The target is an NB-ARC domain-containing protein from the IRL clade.

Target sequence: MKELEENESLELFSWYAFRQPIPMKKFNKLSRNVVAYCGGLPLALEVLGSYLFERTKEEWITVLSKLKRIPNDQVQQKMRISYDALMDDTEKDIFLDICCFFIGKDRAYVTELLNGCGFHADIGIAVLVERSLVKIEKNNKLVMHDLIRDMGREIVRESSPREPGKCSRLSFHEDVRHILTTCKNFNNSDKKKCNKK

Starting nanobody, numbered sequentially along the chain: QVQLVETGGGLVQAGGSLRLSCAASGNVDSGWHFGWYRQAPGKQRELVAAIYSNGSIDYADSVQGRFTISRDNAKNAVYLQMNSLTPEDTAVYFCNALYISDDDDEPDKDYWGQGTQVTVSS

A model of the two together, with the target as the first chain:
Amino acid sequence: MKELEENESLELFSWYAFRQPIPMKKFNKLSRNVVAYCGGLPLALEVLGSYLFERTKEEWITVLSKLKRIPNDQVQQKMRISYDALMDDTEKDIFLDICCFFIGKDRAYVTELLNGCGFHADIGIAVLVERSLVKIEKNNKLVMHDLIRDMGREIVRESSPREPGKCSRLSFHEDVRHILTTCKNFNNSDKKKCNKK
Amino acid sequence: QVQLVETGGGLVQAGGSLRLSCAASGNVDSGWHFGWYRQAPGKQRELVAAIYSNGSIDYADSVQGRFTISRDNAKNAVYLQMNSLTPEDTAVYFCNALYISDDDDEPDKDYWGQGTQVTVSS
């Protein structure tokens, strides 16, 4: 991972936060402060810039106050601000599922699978892409930067404090496999026959 | 100029509770962000809880569910209710006040209290 100098960092951040190479005038100080807390790391600039796109000054100020409280060497915690700000638990759950199970899988396949489990995965994946937490390659596969993946996997590990190795995320995917297995007469036109069950 | 004074520290048995108070004086209002930090001997100072001007709250994972931060804007006071204390919570606890300016000509402001000792015996 290659650190950028300050001017390069501000330009990269501004492309994500404003879709232009320089900050909007009224966000100039706030932008320089966010860039300073990113430490020249392109991934942090991208994720935080994408999150801050079209947000209010009050939201920017809150993000900055959170960034200032995070030690400089904890890059994942800075990017976690974007994850923590996801509007509903469905978007958070979709993110965690992708980071654990669906990296490198076809977007349409993952969307159909998660929708079958009661998620609104089309919308959820679109939000994650807008936030630069997930990317879609030209071959329509879901990809995730290793640091973001590691952040998500750490969040999953934190959510299972009572029993090591038992995770609600794993139980969810066992339920999905069970649903698919229960549709015995599942054919190539599978939606018609499986949906009756 | 802003001054922060912490009170409520002391010695408590494991499983017990303490309530820390932080009184802020000076030019402080609802636009400021507050936090509680702690520093155990030989360790780095770490964030325990933060309450932001928009009302949102963050907790360290190690205290989630046991500690509660709150603020009283009329009194310019910030509180930390600490329940189910363990010896690992032993530290000096510091209050922090933070103001983020959006004005190019105005610096951000960052103030700290002197700290209050919390000791949890086993």

All structures and binding changes here come from a computational model, and none is measured.

Problem: What does S101D/D102N in CDR3 do to the starting nanobody?

Solution: The mutant ranks worse. Originally, S101 makes a backbone hydrogen bond with target K29, while D102 touches L30 and forms a salt bridge with K57. Losing that charge pair may matter, but the mutant cannot be placed reliably. The starting design remains the parent, the best design so far.

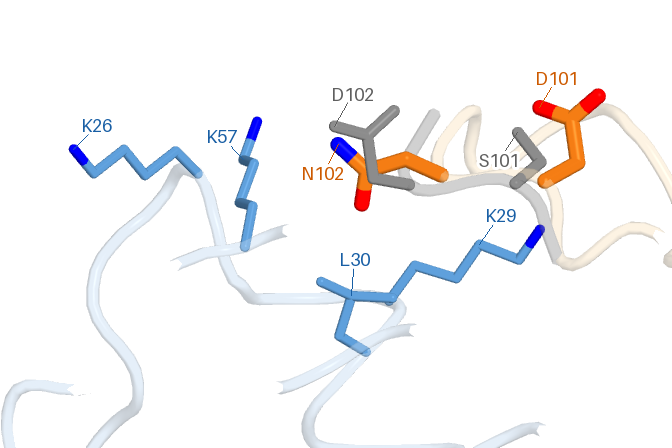
S101D/D102N near target K29, L30 and K57, with old side chains gray, new ones orange and target residues blue. The close-ups each come from a single predicted structure, whose polar contacts are dashed; the text goes by what most predictions agree on, which may be fewer bonds.

Problem: How does H33D in CDR1 fare?

Solution: It is more likely to bind, by the model, and becomes the parent. Histidine rests against target S65, whereas aspartate hydrogen-bonds to it. A negative charge probably also suits this helix, which carries K68 and R69.

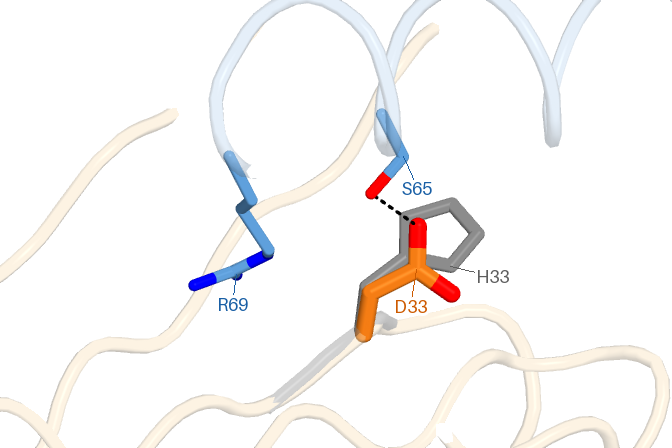
H33D with target S65 and R69.

Problem: What follows from D103F/E106I in CDR3?

Solution: The ranking holds steady, and the parent stays. Position 103 goes from grazing target K29 to a backbone hydrogen bond with it, 106 keeps its own, and binder D104 loses its bond to K29. Backbone bonds need no particular side chain, which may explain the tolerance.

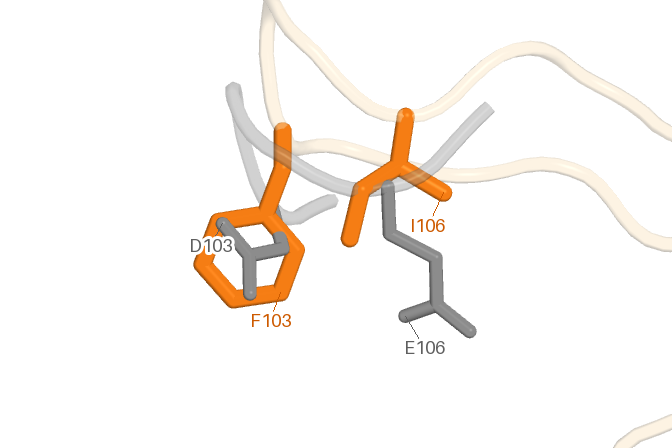
The changes D103F/E106I.

Problem: What is the effect of N54D in CDR2?

Solution: It is predicted to be harmless, but is not kept. The similarly shaped aspartate preserves the hydrogen bond to target T62 and adds packing there, while binder D104 loses its bond to K29.

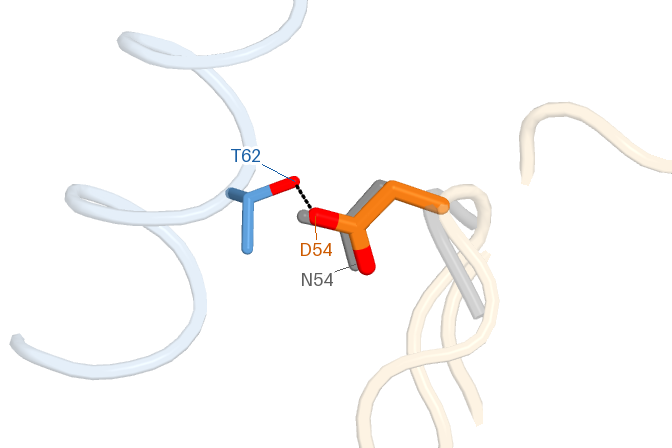
N54D beside target T62.

Problem: How does D108N/D110H in CDR3 compare?

Solution: It ranks level with the parent, which stays. Position 108 trades its salt bridge with target K29 for a hydrogen bond and still bonds to N33. Position 110 trades its salt bridge with target K68 for packing. Neither charge seems essential.

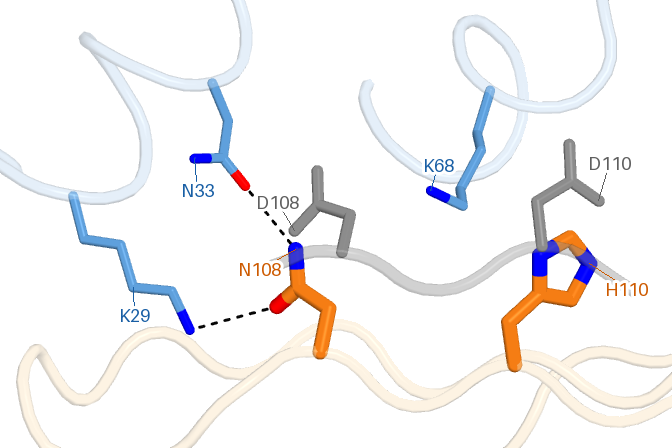
D108N/D110H with target K29, N33 and K68.

Problem: What happens with D104N/E106Y?

Solution: The model sees little difference, so the parent stands. Position 104 gives up its hydrogen bond to the backbone of target K29 and only brushes N28 and K29. Tyrosine at 106 keeps the backbone bond to K29.

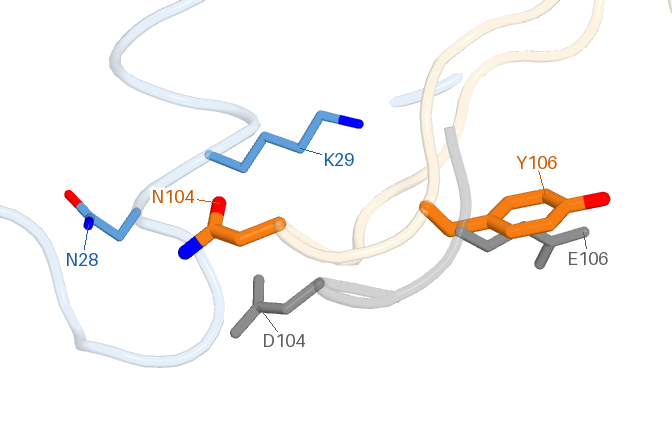
D104N/E106Y near target N28 and K29.

Problem: What does D104E do alone?

Solution: The mutant ranks about the same and is set aside. The longer acid exchanges the bond to target K29 for a salt bridge with R32, and binder D103 gains a backbone bond to K29, for no net benefit.

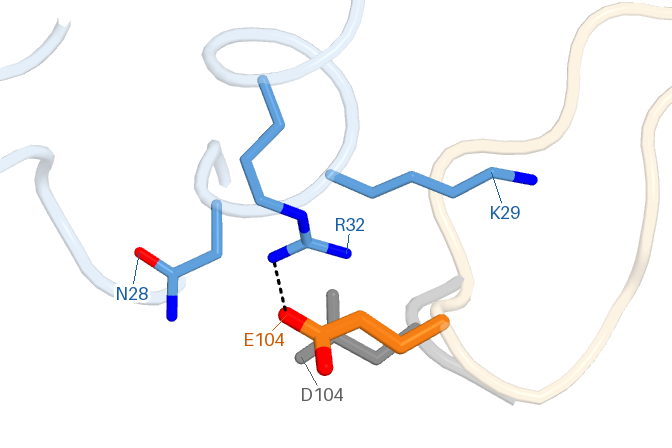
D104E with target N28, K29 and R32.

Problem: How does L98K/S101R in CDR3 rank?

Solution: Far worse, and it is dropped. L98 lies against target S65, K68 and R69, but lysine retains only R69. Arginine at 101 keeps the backbone bond to K29. Despite gains elsewhere, the added positive charges may be repelled by this basic surface, though neither change is tested alone.

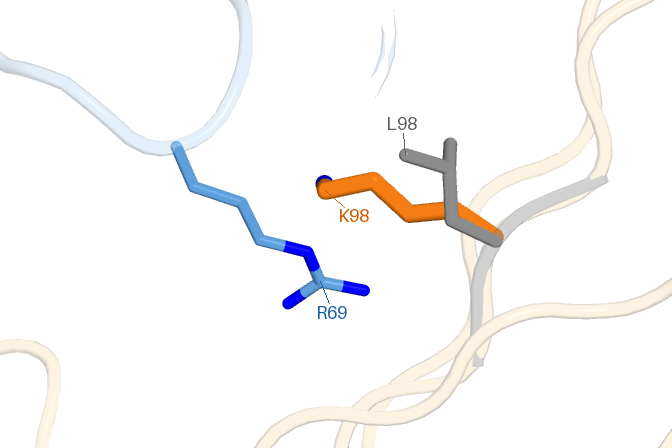
L98K beside target R69.

Problem: What comes of L98G/D104E?

Solution: This mutant is superior by the score and becomes the parent. Glycine gives up leucine's packing and only skims target K68 and R69, while E104 leans on K29 instead of bonding to its backbone. Binder D33 gains packing on S65 and a salt bridge with R69, and D103 gains a backbone bond to K29. Since D104E alone makes little difference, glycine is the likelier cause, perhaps by giving D33 room.

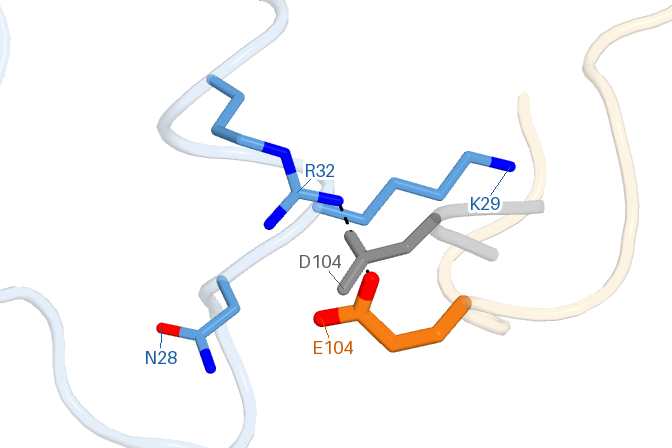
D104E with target N28, K29 and R32.

Problem: How does D33Y fare on this parent?

Solution: It ranks worse and is discarded. D33 hydrogen-bonds to target S65 and forms salt bridges with K68 and R69. Tyrosine only packs against S65 and R69, so bulk apparently cannot replace those polar contacts.

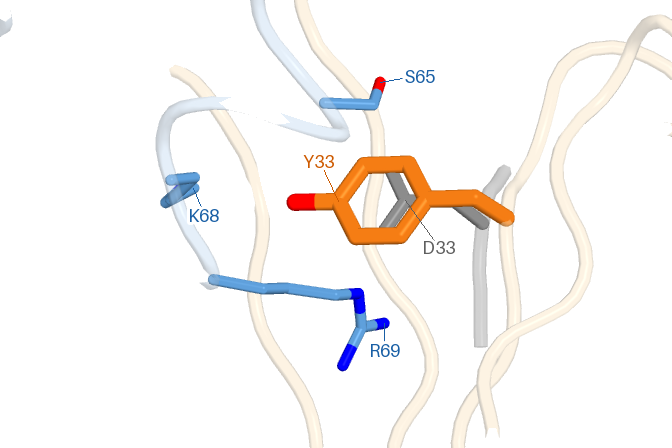
D33Y facing target S65, K68 and R69.

Problem: What does Y52G/E104F do?

Solution: The model finds it far less likely to bind, and the parent stays. In the parent, CDR2's Y52 covers target S65, K66 and R69, and E104 touches K29. The mutant has no dependable pose. Losing the ring at 52 is a plausible cause, but is not isolated.

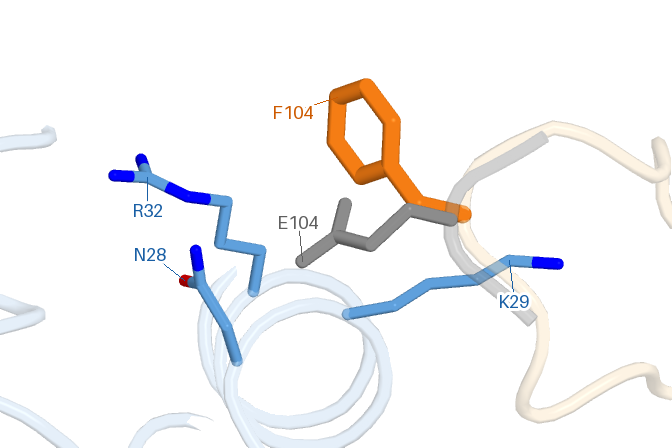
E104F near target N28, K29 and R32.

Problem: What is the effect of N96Y in CDR3?

Solution: The change is predicted to be very harmful and is rejected. Asparagine hydrogen-bonds to target R69, whereas tyrosine finds no lasting contact, and binder D33 loses its packing on S65. The ring is probably too large here.

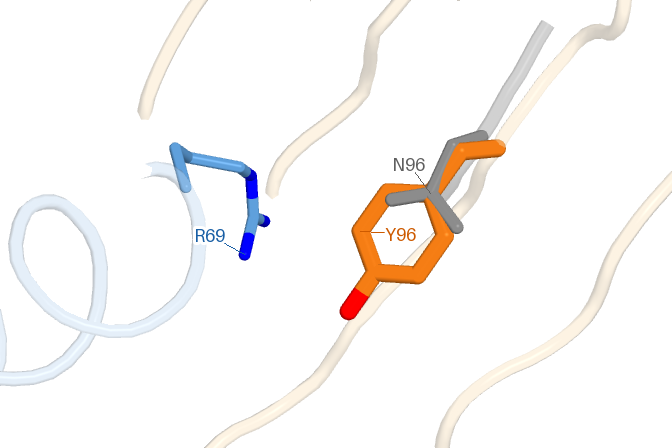
N96Y with target R69.

Problem: How does D33I/S56G, spanning CDR1 and CDR2, compare?

Solution: It is far inferior by the score, leaving the parent in place. Isoleucine loses aspartate's polar bonds and merely grazes target I61 and S65. Position 56 loses its faint contact with T62 and K66. Binder Y37 and N96 stop hydrogen-bonding to target R69, although Y52 starts to. Disruption around R69 may explain the drop, with both changes possible contributors.

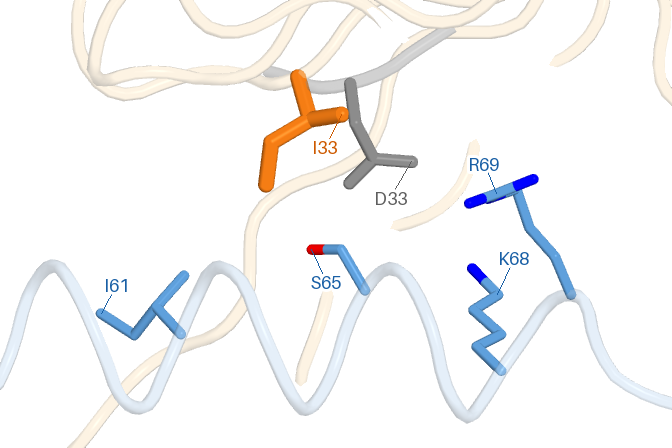
D33I with target I61, S65, K68 and R69.

Problem: What happens with the reversion D33H?

Solution: It ranks worse, so aspartate stays. Histidine keeps the hydrogen bond and packing with target S65 but lacks the salt bridges to K68 and R69. This points to charge as aspartate's advantage.

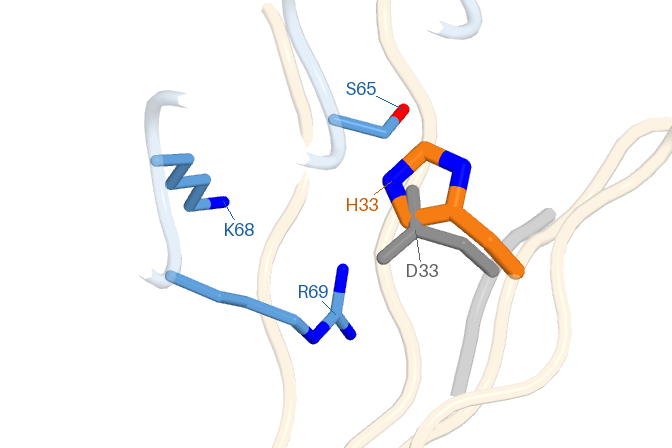
D33H facing target S65, K68 and R69.

Problem: What follows from I100D in CDR3?

Solution: Binding is far less likely, by the model, and the mutant is dropped. Isoleucine sits against the hydrophobic target residues I61 and L64. The mutant's position is uncertain, but burying a charge there would presumably be costly.

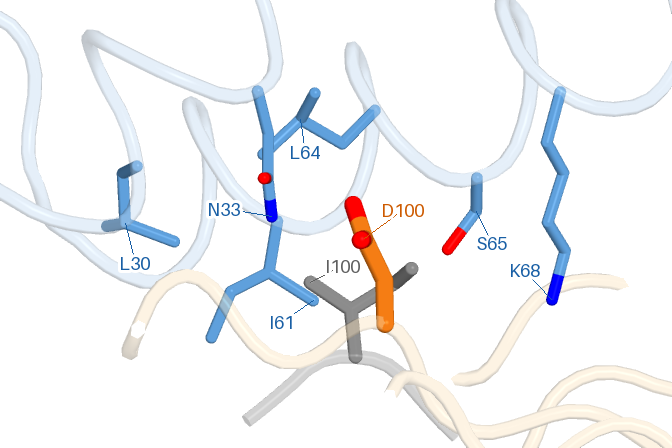
I100D overlaid on the parent's pose, near target I61, L64 and S65.

Problem: How does G98E/E104Y rank?

Solution: It ranks far worse and is not kept. E98 forms salt bridges with target K68 and R69, which glycine hardly reaches, and Y104 keeps the K29 packing and hydrogen-bonds to N28. However, binder D33 loses its S65 packing and R69 salt bridge. Glutamate may crowd D33 and compete for R69, though tyrosine's share is unknown.

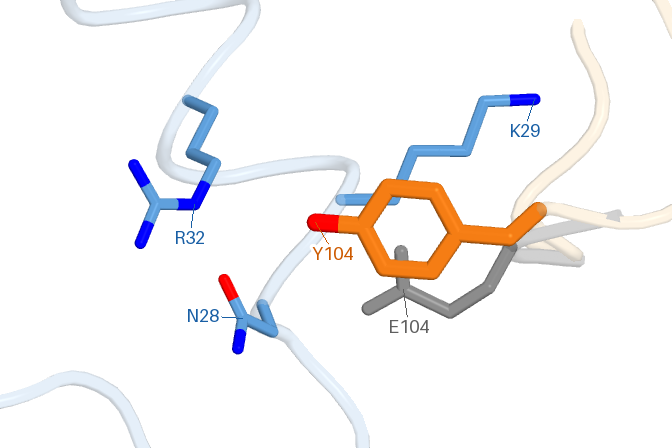
E104Y with target N28, K29 and R32.

Problem: What does D108Q do?

Solution: It is predicted to be harmless, and the parent remains. The salt bridge to target K29 and hydrogen bond to N33 give way to a light touch on N33, and binder E104 leaves K29. As with D108N, this charge appears dispensable.

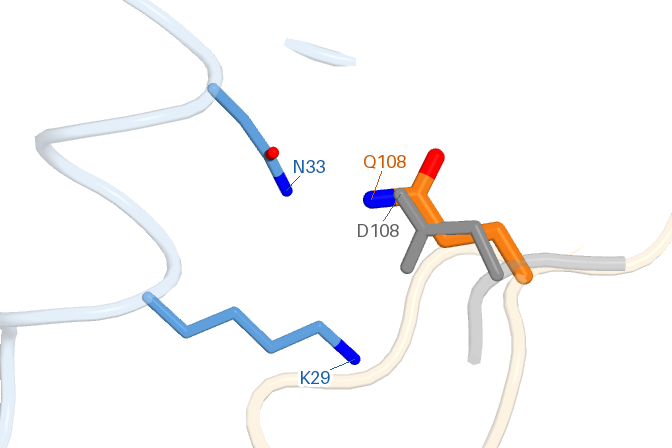
D108Q near target K29 and N33.

Problem: What comes of Y52W/S101R?

Solution: The pair is predicted to be strongly harmful and is discarded. Tryptophan covers target S65, K66 and R69 as tyrosine does, and R101 keeps the backbone bond to K29. Binder Y37 gains packing on R69, but D33 loses packing on S65 and D102 on K57. S101R features in both this large drop and an earlier one, making it suspect, but it is never tested alone.

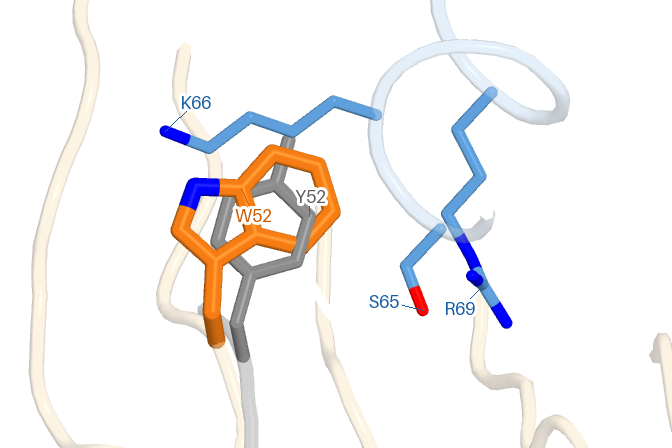
Y52W against target S65, K66 and R69.

The best design overall carries H33D/L98G/D104E. It ranks far better than the start, with a moderately confident predicted interface.

Final sequence: QVQLVETGGGLVQAGGSLRLSCAASGNVDSGWDFGWYRQAPGKQRELVAAIYSNGSIDYADSVQGRFTISRDNAKNAVYLQMNSLTPEDTAVYFCNAGYISDDEDEPDKDYWGQGTQVTVSS

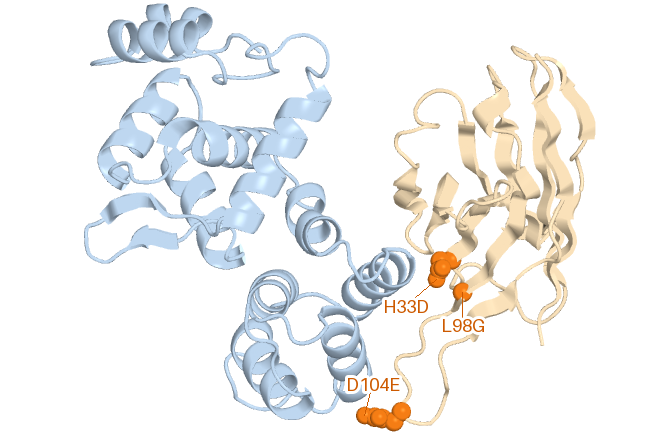
The final complex, with the target pale blue, the binder pale orange and the changed side chains as orange spheres.

The predictions favor a binder that meets this target's basic, helical surface with well-placed acids and a hydrophobic anchor. Binder position 33 does best as aspartate, reaching target S65, K68 and R69, with glycine at 98 apparently leaving it room. Position 96 favors a small polar side chain that bonds to target R69, and 100 a hydrophobic one against target I61 and L64. The aromatic Y52 and the D102 salt bridge to target K57 look worth keeping, though both are changed only in pairs.

Binder positions 54, 103, 104, 106, 108 and 110 tolerate at least some substitutions. The predictions argue against losing the acid at 33, a large ring at 96 and an acid at 100, and less directly against long charged side chains at 98 or arginine at 101.